A binder for this WGR domain protein from Planctomycetia has a mixed surface to satisfy. The site combines a strand, whose backbone offers hydrogen bonds, with nonpolar side chains and scattered charges. Covering nonpolar groups is generally favourable, but burying a polar group without a partner costs energy.

The target sequence is: MENLIRLAFEAHSIELNRHRHYEITVGRDLFDDWTVAIRYGRVGAGGQAQRWAAKQTADVKRLVSERLRRRLTAKKRIGCPYRLVMLDSAPGLDAAAWLPRELMARFF

The starting design, a 64-residue minibinder, is: MKYLVINYEELKEIAKNAKIKRVEKEDNTAMLFLEDKDGENYLFIASDKELIDKVSKEYLSKVQ

All structures and effects on binding here are a model's computed estimates, not measurements.

## Design 1: L4W

Problem: Leu4, in the binder's first strand, only grazes the target's Val85 and Met86. Is complex formation favoured or disfavoured by L4W?

Solution: Neither, the model predicts. Trp4 rests against Met86, and the binder's Met31 reaches the target's Met104, but the added contact brings no clear benefit. Leu4 stays.

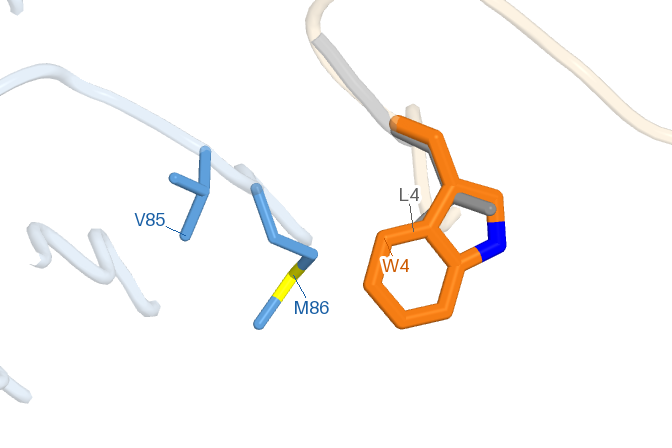
L4W beside the target's Val85 and Met86, with the old side chain gray, the new one orange and target residues blue. Throughout, dashed lines are the polar contacts of just the one model drawn; the text goes by what most predictions agree on, which may be fewer bonds.

## Design 2: E24L

Problem: Glu24, in the binder's second strand, forms a salt bridge with the target's Arg101 but lies near its negatively charged Asp94. Is the E24L variant going to bind worse?

Solution: No, it is predicted to bind about equally. Leu24 just brushes the target's Ala96, which loses contact with the binder's Phe33. Removing an attraction and a repulsion together may cancel out. Glu24 stays.

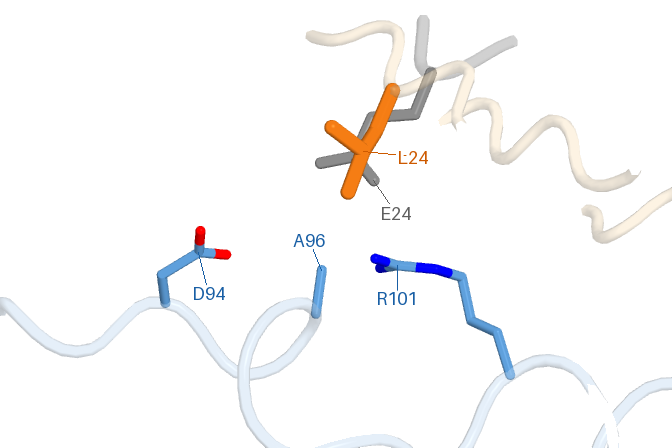
E24L with the target's Asp94, Ala96 and Arg101.

## Design 3: T29F

Problem: Thr29, in the binder's third strand, makes no lasting contact with the target. Is the T29F variant worse at binding than the best design so far?

Solution: No, it is predicted to be better, and T29F is carried forward. Phe29 lies against the target's Arg101 and Met104, probably covering nonpolar surface that threonine cannot reach. The binder's Ser47 gains a hydrogen bond to the target's Phe108 backbone, while its Glu26 loses a salt bridge to Arg101.

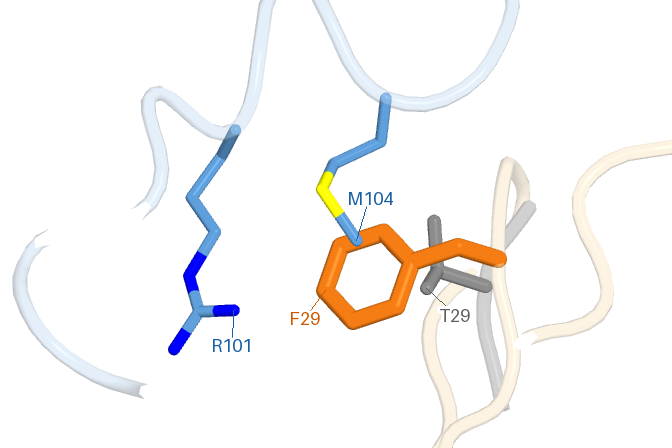
T29F with the target's Arg101 and Met104.

## Design 4: R22N

Problem: Arg22, in the binder's second strand, forms a salt bridge with the target's Asp94. Is there any binding penalty from R22N?

Solution: Yes, a penalty is predicted. Asn22 finds no steady partner, presumably lacking the reach and charge to hold Asp94. Arg22 stays.

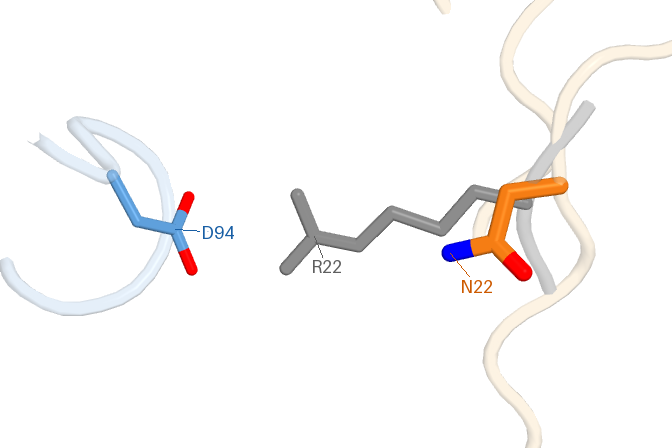
R22N with the target's Asp94.

## Design 5: E24D

Problem: The binder's Glu24 pairs with the target's Arg101, close to Asp94. After E24D, which shortens the side chain but keeps its charge, how well does this binder bind?

Solution: About as well as before, by prediction. Asp24 engages neither residue, again suggesting that the salt bridge adds little overall. Glu24 stays.

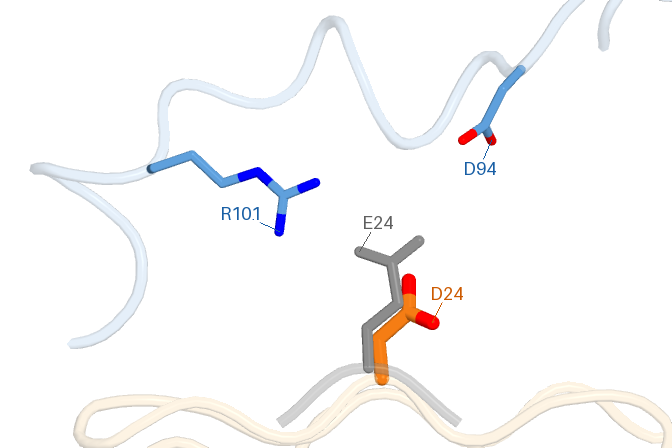
E24D with the target's Asp94 and Arg101.

## Design 6: F33A

Problem: Phe33, in the binder's third strand, sits against Ala96 in a target helix. Is the F33A variant a weaker or stronger partner?

Solution: Much weaker, the prediction suggests, and the model cannot place it reliably on the target. Design 2 loses the Ala96 contact harmlessly, so the ring may also support the binder's own structure. Phe33 stays.

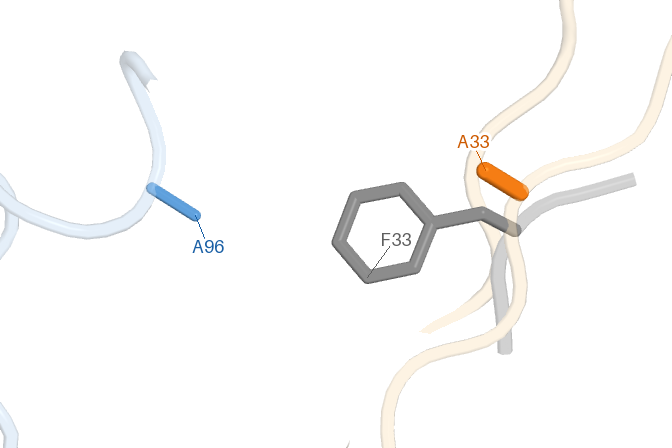
F33A with the target's Ala96.

## Design 7: I45T

Problem: Ile45, in the binder's fourth strand, touches the target's Met104 and Phe108. Is complex formation favoured or disfavoured by I45T?

Solution: Strongly favoured in the prediction, so I45T joins T29F in the best design so far. Thr45 keeps only the Phe108 contact, and the binder's Phe29 and Met31 now meet that ring too. Phe29 leaves Arg101, and Ser47 loses its hydrogen bond to Phe108. The smaller threonine may let its neighbours close around the target's ring.

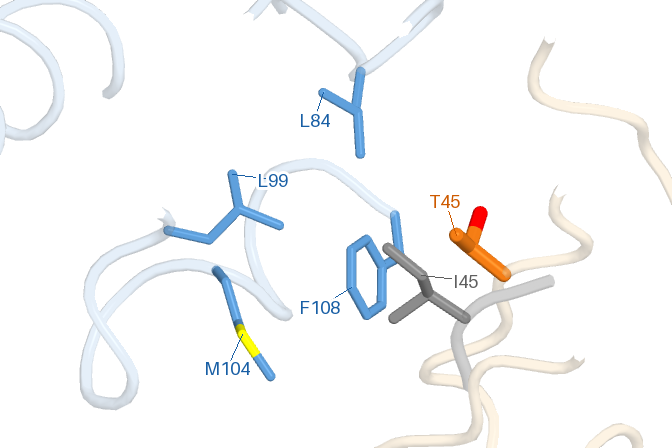
I45T with the target's Leu84, Leu99, Met104 and Phe108.

## Design 8: E24Y

Problem: The binder's Glu24 still lies between the target's attractive Arg101 and repulsive Asp94. Is the E24Y variant going to bind worse?

Solution: Yes, worse binding is predicted. Tyr24 hydrogen-bonds to Asp94 and presses against it, Ala96 and Arg101. However, the binder's Phe29 shifts from the target's Met104 toward Arg101 and Ala105. Since leucine and aspartate are tolerated, the bulky ring may be disturbing the fit. Glu24 stays.

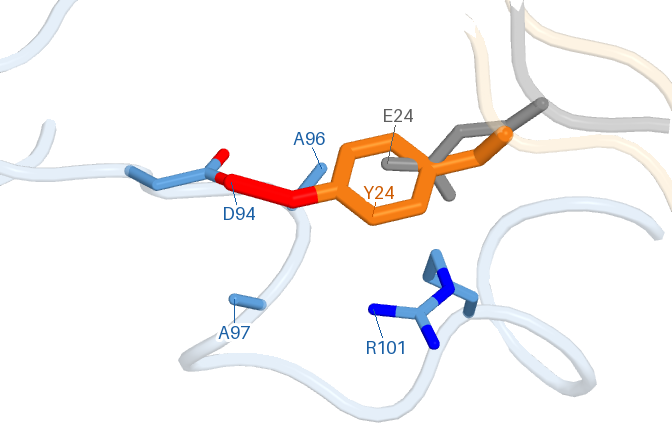
E24Y with the target's Asp94, Ala96, Ala97 and Arg101.

## Design 9: K2L

Problem: Lys2, in the binder's first strand, lies against the target's Met86 and Asp88, with a backbone hydrogen bond to Asp88, and is near the like charge of Arg6. Is the K2L variant worse at binding than the best design so far?

Solution: Yes, it is predicted to be far worse, with no trustworthy bound arrangement. Lysine's long, positively charged side chain may suit Asp88 enough to outweigh any repulsion from Arg6. Lys2 stays.

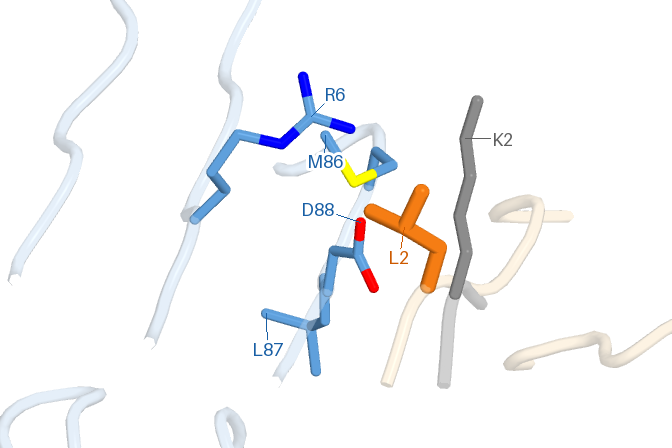
K2L, laid onto the earlier design's pose, with the target's Arg6, Met86, Leu87 and Asp88.

## Design 10: F29Q

Problem: The binder's Phe29 now covers the target's Met104 and Phe108. Is there any binding penalty from F29Q?

Solution: Yes, a large one is predicted. Gln29 settles against Arg101 and Ala105 instead, and the binder's Ser47 loses touch with Ala105. A polar amide is probably a poor cover for the nonpolar patch. Phe29 stays.

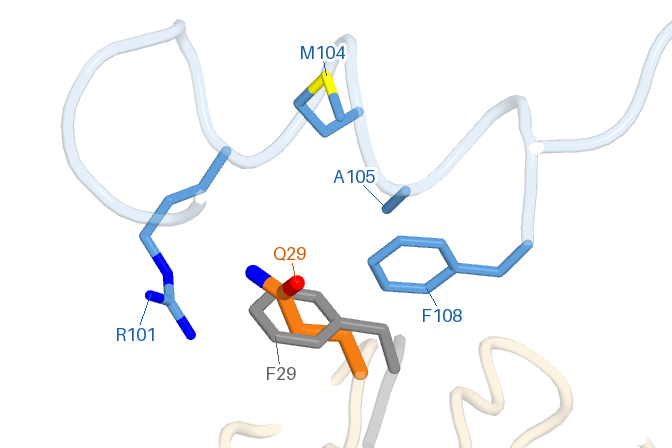
F29Q with the target's Arg101, Met104, Ala105 and Phe108.

## Design 11: S47K

Problem: Ser47, in a binder loop, rests on the target's Ala105. After S47K, how well does this binder bind?

Solution: Less well than before, the model suggests. Lys47 hydrogen-bonds to the backbone of the target's Arg106 and Phe108 and leans on Phe108. Yet the binder's Phe29 again slips off Met104, which may cost more than the new bonds return. Ser47 stays.

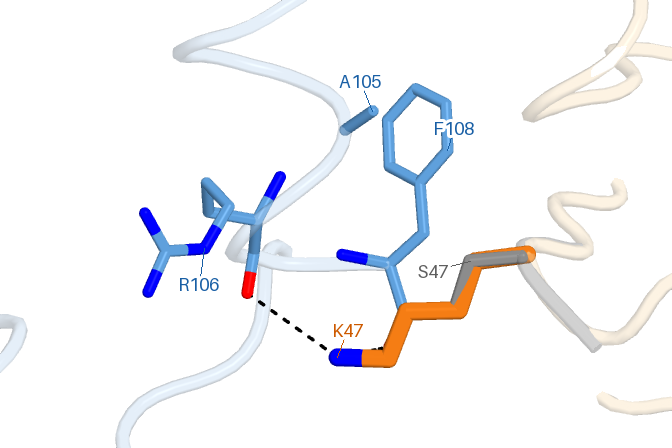
S47K with the target's Ala105, Arg106 and Phe108.

## Design 12: F29L

Problem: The binder's Phe29 spans the target's Met104 and Phe108, and leucine is also nonpolar. Is the F29L variant a weaker or stronger partner?

Solution: Much weaker, according to the prediction. Leu29 keeps Phe108 but misses Met104, and the binder's Arg22 ends up near the like charge of the target's Arg101. Together with the threonine and glutamine results, this suggests that the site wants a broad, flat ring. Phe29 stays.

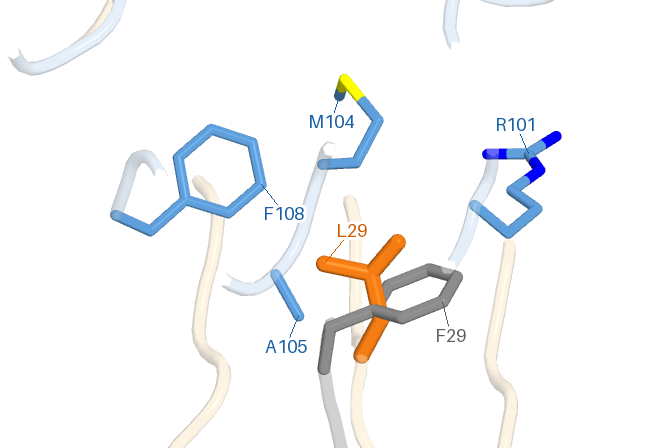
F29L with the target's Arg101, Met104, Ala105 and Phe108.

## Design 13: L4I

Problem: In the best design so far, the binder's Leu4 rests on the target's Met86. Is complex formation favoured or disfavoured by L4I?

Solution: Neither; predicted binding is essentially unaffected. Ile4 only skims Val85 and Met86, while the binder's Ser47 gains a hydrogen bond to the target's Ala105 backbone. Side-chain shape seems to matter little here. Leu4 stays.

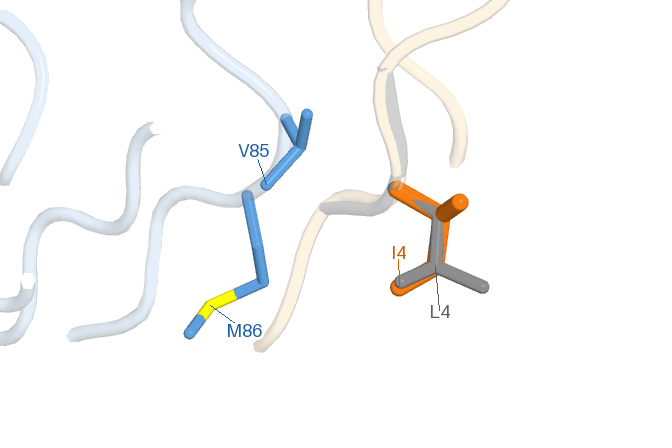
L4I with the target's Val85 and Met86.

## Design 14: R22K

Problem: The binder's Arg22 pairs with the target's Asp94. Is the R22K variant, which keeps the positive charge, going to bind worse?

Solution: Yes, it is expected to bind worse. Lys22 holds no steady contact, and the binder's Leu4, Phe29 and Phe33 lose Met86, Met104 and Ala96, respectively. With asparagine and lysine both falling short, arginine's reach and forked guanidinium group probably matter. Arg22 stays.

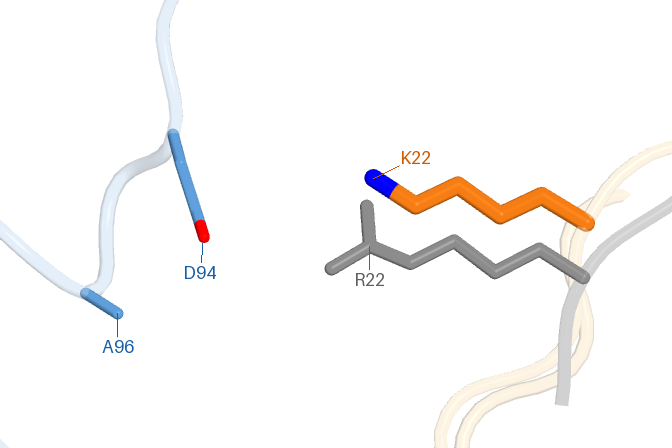
R22K with the target's Asp94 and Ala96.

## Design 15: Y3V

Problem: Tyr3, in the binder's first strand, hydrogen-bonds to the target's Leu87, backbone to backbone. Is the Y3V variant worse at binding than the best design so far?

Solution: Yes, it is predicted to be worse. Val3 keeps the backbone bond, though the binder's Phe33 loses the target's Ala96. The contacts offer no clear explanation. Tyr3 stays.

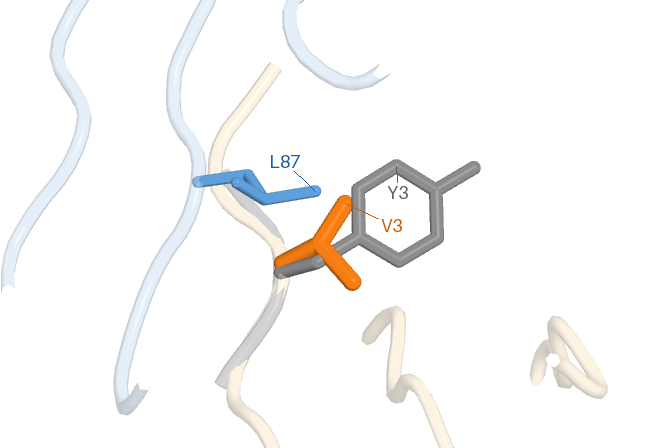
Y3V with the target's Leu87.

## Design 16: L4V

Problem: The binder's Leu4 lies against the target's Met86. Is there any binding penalty from the smaller side chain in L4V?

Solution: None is predicted, and no bonus either. Val4 makes only glancing contact with Val85, so touching Met86 from this position appears optional. Leu4 stays.

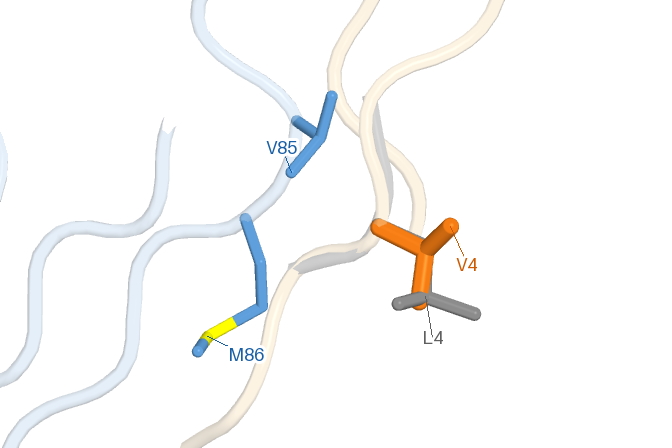
L4V with the target's Val85 and Met86.

## Design 17: E24L

Problem: The binder's Glu24 still pairs with the target's Arg101 near Asp94. After E24L, this time alongside Phe29 and Thr45, how well does this binder bind?

Solution: About as well as before, the model predicts. As in design 2, Leu24 grazes Ala96 and Phe33 loses that contact. Attraction and repulsion may again cancel. Glu24 stays.

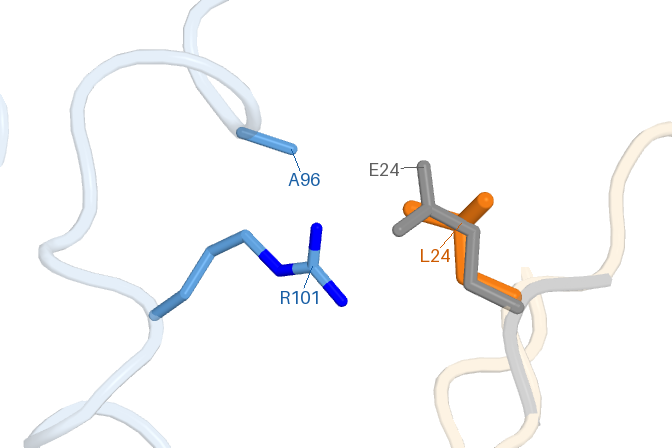
E24L with the target's Ala96 and Arg101.

## What this target wants

The best design overall is design 7, carrying T29F and I45T. It is predicted to bind far better than the start, with a confidently modelled interface.

Its sequence is: MKYLVINYEELKEIAKNAKIKRVEKEDNFAMLFLEDKDGENYLFTASDKELIDKVSKEYLSKVQ

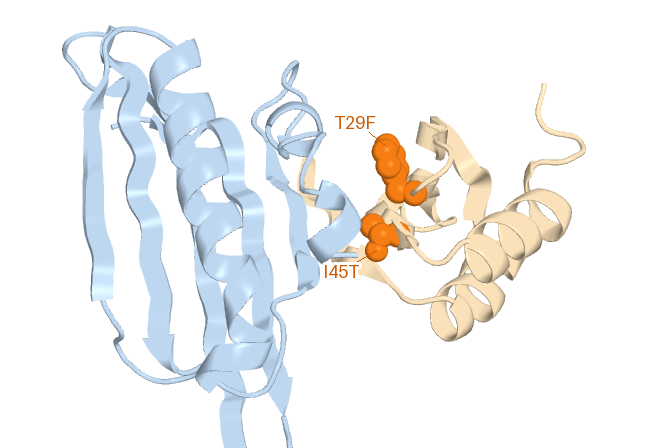
The final complex, with the target pale blue, the binder pale orange and side chains that differ from the start as orange spheres.

The predictions favour a binder that pairs its first strand with the target's, through backbone bonds from Met1, Tyr3 and Val5 to Ser89, Leu87 and Val85. Along that binder strand, they prefer lysine to leucine at position 2 and tyrosine to valine at position 3, while position 4 accepts every nonpolar residue tried.

Over the target's Met104 and Phe108, they favour an aromatic ring at binder position 29, with Met31 alongside and the small Thr45 against Phe108. The binder's Phe33 should keep its ring near Ala96, and position 22 is best as arginine, paired with the target's Asp94.

The models argue against trimming those rings, replacing Arg22 even with lysine, or adding the bulk of Tyr24 or Lys47. Extra hydrogen bonds bring no predicted advantage in the designs where Phe29 slips off the target's Met104.